# A nanobody against a ribonucleotide reductase stimulatory protein

The site on this protein from Bacilli posed a problem of mixed chemistry. A helical face rich in glutamate lay beside a loop bearing phenylalanine, arginine and histidine, so a binder had to accommodate both signs of charge as well as nonpolar surface. All structures and changes in binding described here were computed, and none was confirmed by measurement.

Target sequence: MLVVYYSLTGNVKEFVSKLKYESLEINSTNPFKRIHRNYVLIAPTYEYEATEPMYEFIECNDIANFKGVIGSGEFNFNEDYIFTAKDISKRYNVPLLADFEKNGSANDVSKIIREIDIIATT

Starting nanobody: QVKLEESGGGLVQAGGSLRLSCAASGRTLSSFAVGWFRQTPGKERELVAAIMRITGMTHYADSVKGRFTISRDNAKSTVYLQMNSLKPEDTAVYYCAAFDPSEDFDYWGPGTQVTVSS

Predicted complex (target, then binder):
């Protein structure tokens, strides 16, 4: 399973460095890379304009290969917690697999590895 | 296959407007994410604007926000770039690109020159 991610502050990039998977960072100035394989997306939560490269990446690739989205956020946003990942899940009809705050805890790492391994076998 | 052709480039005075067209033949552009790029000599191509195939969402480079508008006419298999309030720094060759999820390569038009004089 490929872990595709977008990182604006470095939090998501740091979290991904703790995972065991091959990863790809979305290039904000050229998000149009094709990958032709199954992936999950780790999405930060920001204003819509800052997150546009993720939508461009998704729409340049086969939706059938997009297996789920994981949200990075901050719990103090209440109903707005991980709204970017929730929006992506809704727009593309993909499962919201997991979430974590900031750069993630050791428990978040273990949980997310388990979720990715499960989706990789289905 | 798809073939892209840009049109509508030319010479315009600063503050003026141009409308670029990207016409496709072969396949309809509704199957692609479509972008406008520009390039000046000695620099890499940069994204100017994009329009998504599934959601229809648009993206603009910061340098053109509020001045440029991308739009799509699926019936004509054409994507447009309306360029208003043009500046000398907008001078470039403008390329249309289409991104097919099933292909490893991108479709590009030959480009159209836009020159903005002061």
């Amino acid at each position: 399973m490929l872990v595709v991610y977008y990182s604006l502050t470095g939090n998501v990039k740091e979290f991904v460095s703790k995972l065991k998977y091959e990863s790809l960072e979305i290039n904000s100035t050229n998000p149009f890379k094709r990958i032709h394989r199954n992936y999950v997306l780790i999405a930060p939560t920001y204003e819509y304009e800052a997150t546009e490269p993720m939508y461009e990446f998704i729409e340049c690739n086969d939706i059938a290969n997009f297996k789920g989205v994981i949200g990075s956020g901050e719990f103090n946003f209440n109903e707005d917690y991980i709204f970017t990942a929730k929006d992506i899940s809704k727009r593309y009809n993909v499962p919201l697999l997991a979430d974590f705050e900031k750069n993630g805890s050791a428990n978040d790492v273990s949980k997310i590895i388990r979720e990715i391994d499960i989706i990789a076998t289905t | 296959q798809v073939k892209l052709e840009e049109s509508g480039g030319g010479l315009v005075q600063a503050g003026g407007s141009l409308r670029l067209s990207c016409a496709a033949s072969g396949r309809t552009l509704s199957s692609f994410a479509v972008g406008w790029f520009r390039q000046t000599p000695g620099k890499e191509r940069e994204l100017v604007a994009a329009i998504m195939r599934i959601t229809g969402m648009t993206h603009y480079a910061d340098s053109v926000k509020g001045r440029f508008t991308i739009s799509r006419d699926n019936a004509k298999s054409t994507v447009y770039l309306q360029m208003n309030s043009l500046k000398p720094e907008d001078t470039a060759v403008y390329y249309c690109a289409a991104f097919d999820p099933s292909e490893d390569f991108d479709y590009w038009g030959p480009g159209t020159q836009v020159t903005v004089s002061s």

Residues are numbered sequentially along each chain, without an antibody numbering scheme. Initially, the nanobody's CDR2 loop lay against the target's Glu52, Glu56 and Glu59, while CDR3 reached the target's Phe32, Arg34, His36 and Cys60. Each candidate carried one replacement in the nanobody and was compared with the incumbent, the best design so far.

## I54K

The I54K candidate was predicted to be a weaker binder than the incumbent. Ile54 in CDR2 had packed against the target's Glu59, Ile63 and Tyr92, and its backbone hydrogen-bonded to Glu59. Lysine gave no reliable pose, suggesting that nonpolar packing mattered more here than a charge complementary to the glutamate.

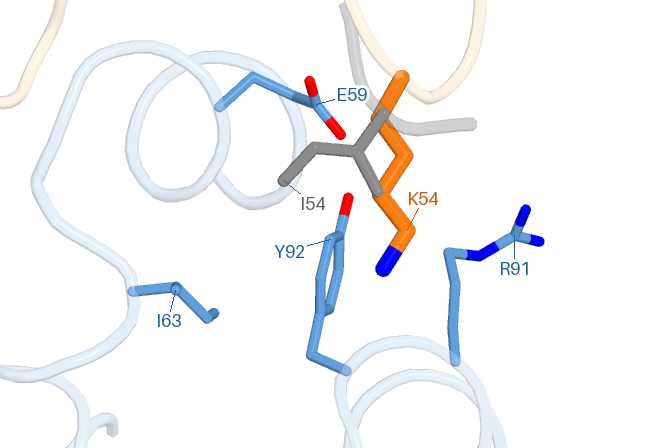
I54K near the target's Glu59, Ile63 and Tyr92, with the old side chain gray, the new one orange and target residues blue. Only one of the repeated predictions is pictured each time, with dashes for its possible hydrogen bonds; the text goes by what most predictions agree on, which may be fewer bonds.

## P101I

For P101I, the computed verdict was impaired binding. Pro101 in CDR3 had rested on the target's Cys60 and Asn61, whereas the isoleucine variant could not be placed with confidence. Proline's ring restrains the backbone and may have helped shape the loop.

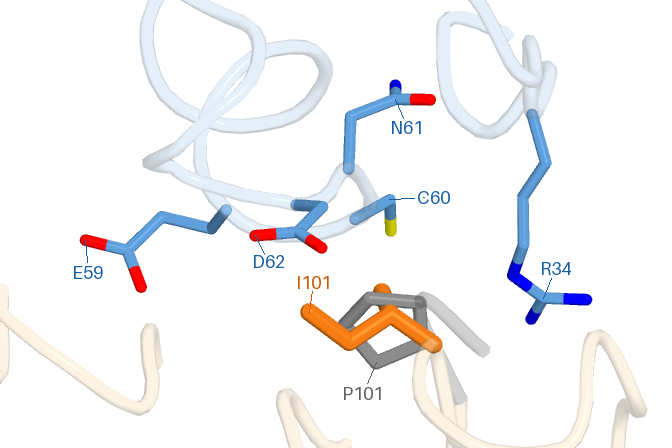
P101I beside the target's Cys60, Asn61 and Asp62.

## M57I

M57I was predicted to be detrimental. Met57 in CDR2 had touched the target's Tyr48, Tyr55 and Arg91. Isoleucine, also nonpolar but shorter and branched, left the pose uncertain, so no new contacts could explain the result.

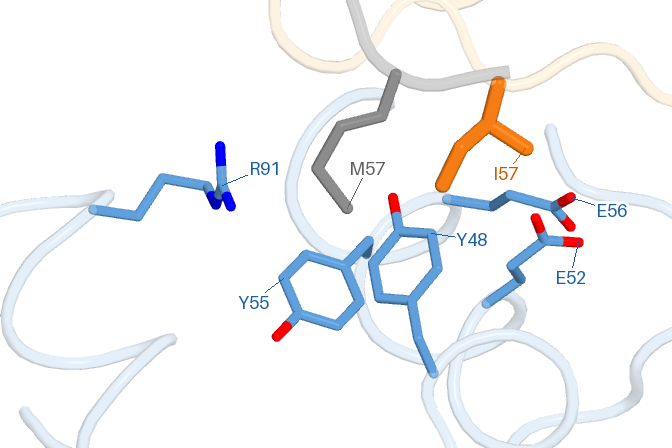
M57I near the target's Tyr48, Tyr55 and Arg91.

## T55H

Following T55H, the target was expected to be bound less well. Thr55 in CDR2 had hydrogen-bonded to the target's Glu59 through both backbone and side chain, and packed against Tyr92. Histidine yielded no dependable pose, perhaps because its ring could not reproduce the compact hydroxyl's geometry.

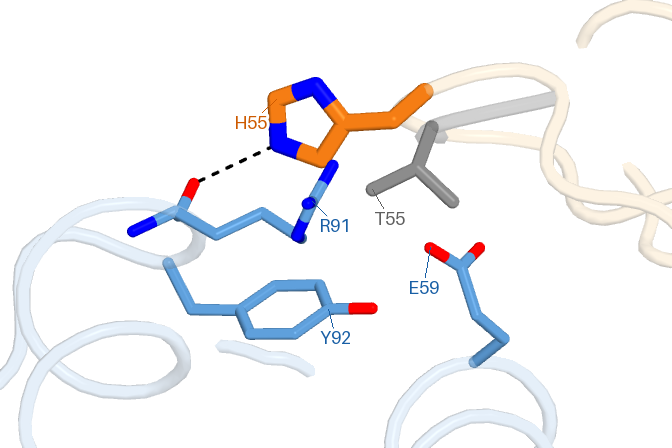
T55H with the target's Glu59, Arg91 and Tyr92.

## M52I

The M52I candidate was a weaker predicted binder. Met52 in CDR2 had lain against the target's Glu56 and Glu59, and its replacement left the binding geometry unresolved. A flexible, unbranched chain may have fitted better along these glutamates.

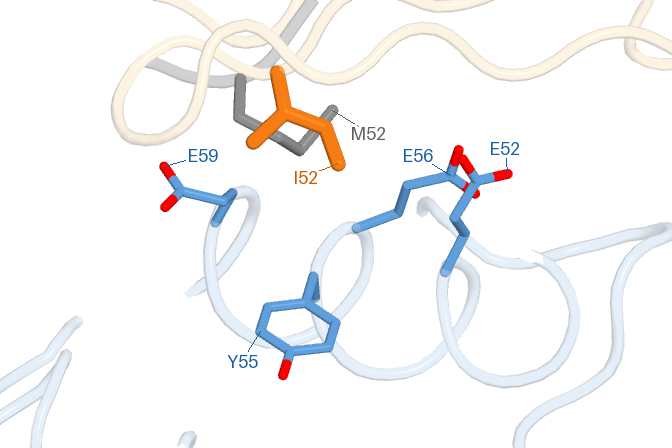
M52I near the target's Glu56 and Glu59.

## F105K

The prediction for F105K was an impaired binder. Phe105 in CDR3 had only grazed the target's Arg34, and lysine gave no trustworthy pose. So slight a contact explained little, although charge repulsion or lost support for the loop was plausible.

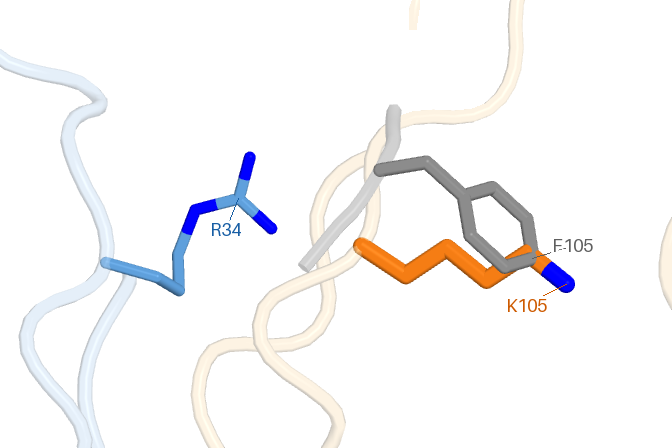
F105K near the target's Arg34, with the variant laid onto the earlier design's pose.

## F99Y

F99Y was computed to be beneficial, and it became the incumbent. Phe99 in CDR3 had packed on the target's Phe32 and Cys60, whereas tyrosine lay against Arg34. An aromatic ring with a polar hydroxyl is a plausible partner for arginine.

The wider interface shifted too. The nanobody's His59 gained packing on the target's Phe32, and its Asp104 on His36. Its Phe37, Met52 and Met57 lost contact with the target's Phe32, Glu56 and Arg91, respectively. The benefit therefore could not be assigned to one contact.

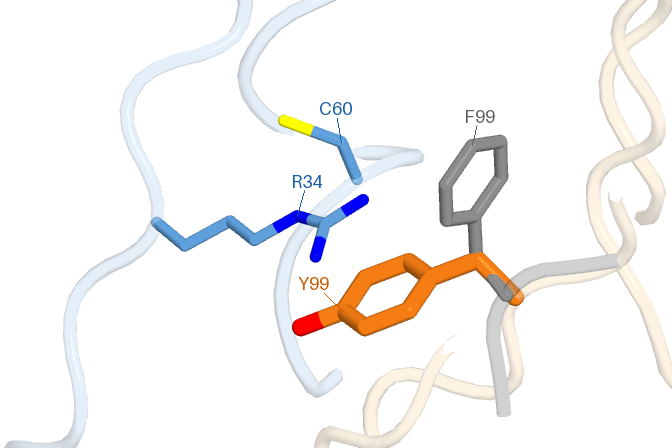
F99Y with the target's Arg34 and Cys60, the old binder laid onto the new pose.

## D106I

After D106I, the target was predicted to be bound far worse than by the incumbent. Asp106 in CDR3 had formed a salt bridge with the target's Arg34. Isoleucine had no charge to sustain that pairing, and no convincing pose emerged.

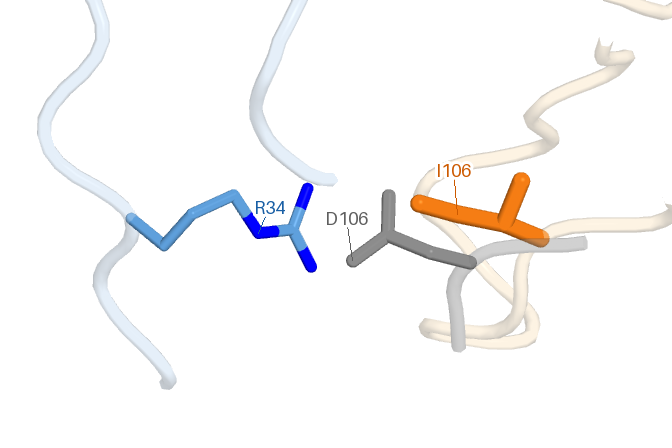
D106I beside the target's Arg34.

## I54R

The I54R candidate was a far weaker binder in the prediction. Isoleucine's contacts with the target's Glu59, Ile63 and Tyr92 gave way to an uncertain pose. As with lysine, a long cationic chain seemed ill suited to this partly nonpolar patch.

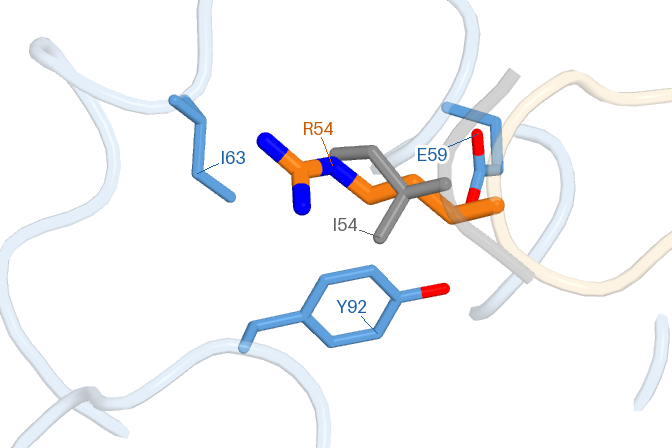
I54R among the target's Glu59, Ile63 and Tyr92.

## M57I with Tyr99 present

This time, the computed verdict on M57I was improved binding, and the replacement was kept. Met57 had touched the target's Tyr48 and Tyr55; isoleucine retained both and added Glu52 and Glu56. The nanobody's Met52 also gained packing on the target's Glu56 and Cys60, while its Thr55 lost Tyr92 and its Pro101 lost Asp62.

The same replacement had been unfavorable in the starting design. The rearrangement that accompanied F99Y may have let a branched side chain settle against the helix.

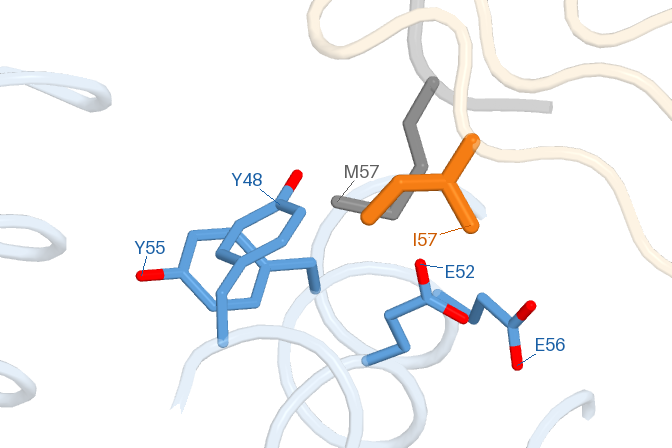
M57I against the target's Tyr48, Glu52, Tyr55 and Glu56.

## S102T

S102T was predicted to be inconsequential and was not retained. Serine and threonine at this CDR3 position both merely brushed the target's Asp62, consistent with a peripheral role. A new hydrogen bond from the nanobody's His59 to the backbone of the target's Thr29 brought no evident advantage.

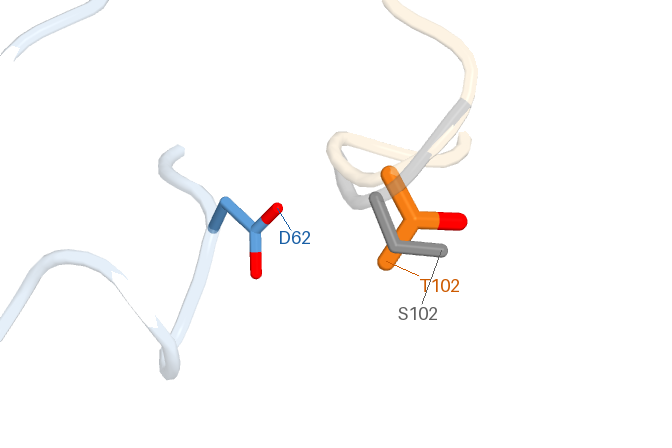
S102T near the target's Asp62.

## Y99W

With Y99W, the target was expected to be bound less well. Tryptophan kept tyrosine's packing on the target's Arg34 and added Cys60. The contacts alone did not explain the decline, though the larger ring may have fitted awkwardly.

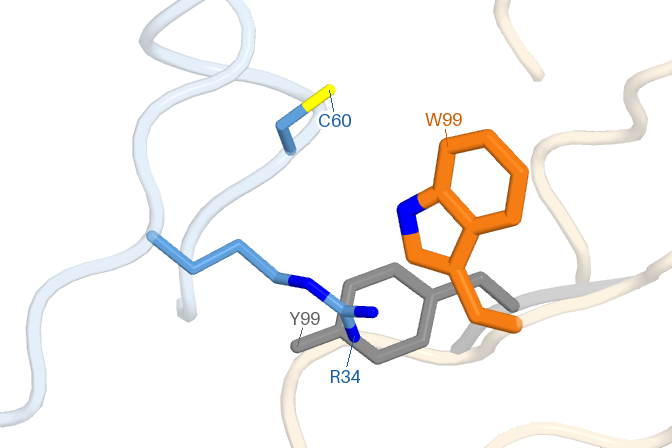
Y99W with the target's Arg34 and Cys60.

## D106A

The D106A candidate was predicted to be a far weaker binder. Alanine removed the salt bridge to the target's Arg34 and left the pose in doubt. Since small and bulky nonpolar residues had fared alike, the missing carboxylate was the likelier cause than crowding.

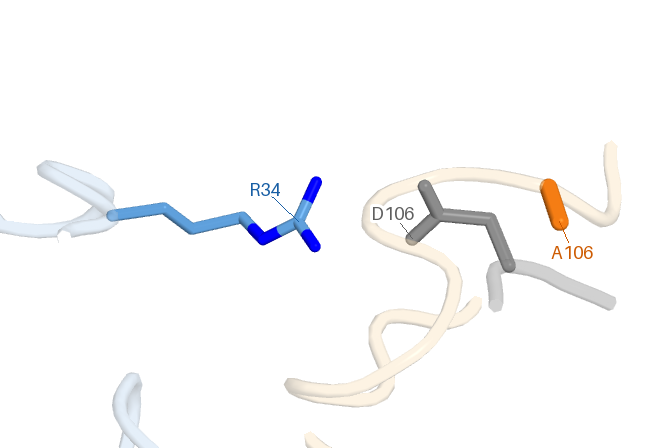
D106A beside the target's Arg34.

## Y99L

For Y99L, the prediction was severely impaired binding. Leucine lost tyrosine's packing on the target's Arg34 and scarcely reached Cys60. New contacts from the nanobody's Ala50 to the target's Phe32, and from its His59 to the Thr29 backbone, did not compensate. The position appeared to favor an aromatic ring, particularly tyrosine's.

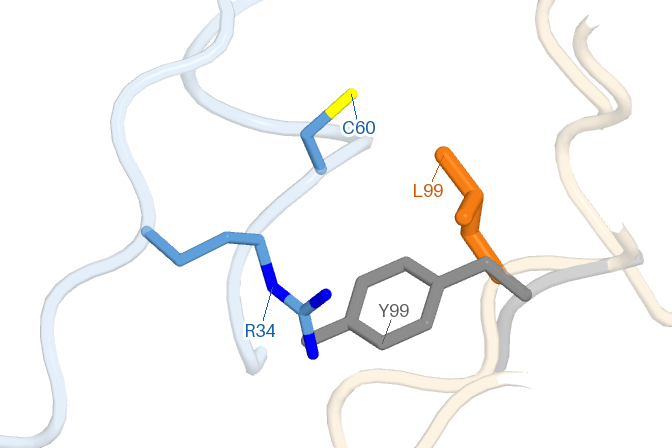
Y99L near the target's Arg34 and Cys60.

## A33V

A33V was computed to be highly beneficial and joined the incumbent. Ala33 in CDR1 had made no steady contact with the target, but valine packed against the target's Cys60. Its two additional methyl groups probably filled a gap beside that weakly polar side chain.

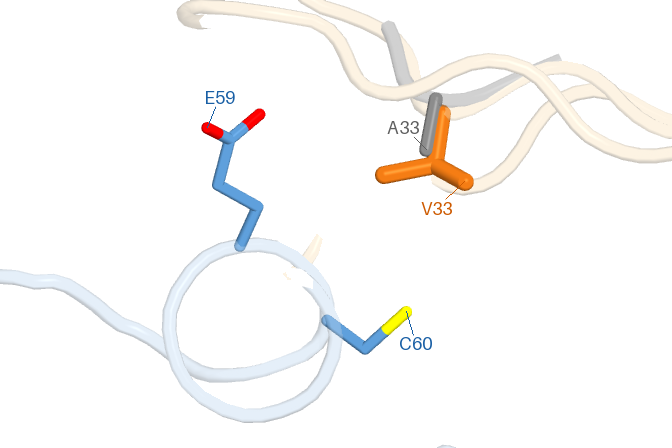
A33V near the target's Glu59 and Cys60.

## H59K

Following H59K, the target was predicted to be bound less well. Lysine in CDR2 preserved histidine's packing on the target's Phe32 and added both packing and a salt bridge with Glu56. However, the nanobody's Met52 lost the target's Cys60, and its Ile57 lost Glu56. The ion pair may not have repaid this disturbance of neighboring contacts.

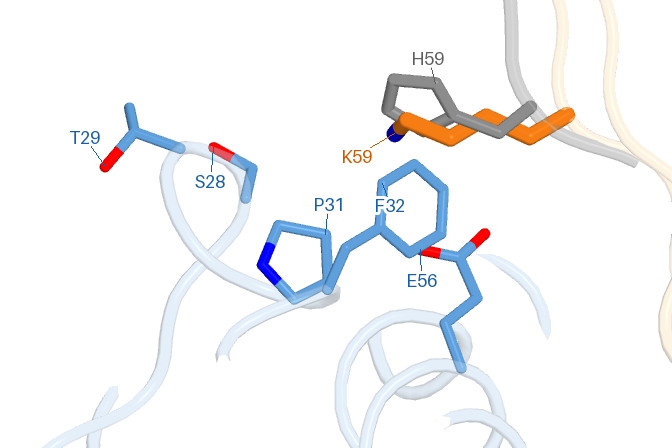
H59K with the target's Thr29, Phe32 and Glu56.

## D106E

The D106E candidate was comparable to the incumbent in predicted binding, and aspartate stayed. Glutamate maintained the salt bridge with the target's Arg34 and also packed against it. Charge appeared to matter more here than chain length.

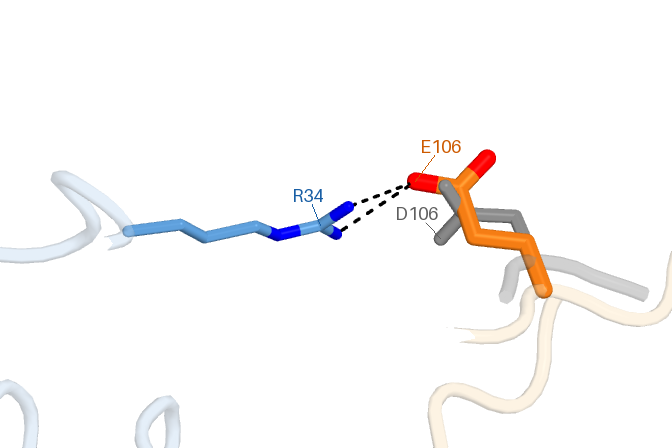
D106E beside the target's Arg34.

## The resulting design

The best design combined A33V, M57I and F99Y. It was predicted to bind far better than the starting nanobody, with a confidently modelled interface.

Final nanobody: QVKLEESGGGLVQAGGSLRLSCAASGRTLSSFVVGWFRQTPGKERELVAAIMRITGITHYADSVKGRFTISRDNAKSTVYLQMNSLKPEDTAVYYCAAYDPSEDFDYWGPGTQVTVSS

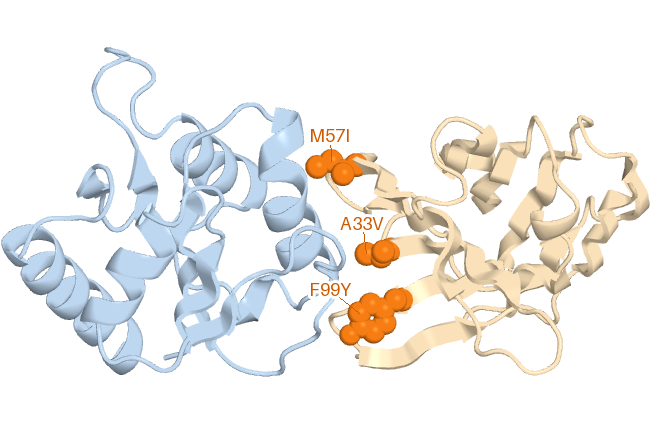
The final complex, with the target pale blue, the nanobody pale orange and side chains that differ from the start as orange spheres.

## What the target wants from a binder

At the target's Arg34, the predictions favored an acidic side chain at nanobody position 106, either aspartate or glutamate, and tyrosine at 99. Around the target's Cys60, they favored packing by the nanobody's Val33, Met52 and Pro101. The target's Glu59 received backbone hydrogen bonds from the nanobody's Arg53, Ile54 and Thr55, and another from the threonine hydroxyl. The nanobody's Ile57 suited the helix once Tyr99 was present, while its Leu47 and His59 covered the target's Phe32 and its Asp104 hydrogen-bonded to His36.

The predictions argued against nonpolar residues at nanobody position 106, leucine or tryptophan at 99, isoleucine at 52 or 101, and histidine at 55. They also disfavored lysine at 54, 59 or 105 and arginine at 54. Despite the target's glutamates, well-fitted packing served better in the models than added positive charge.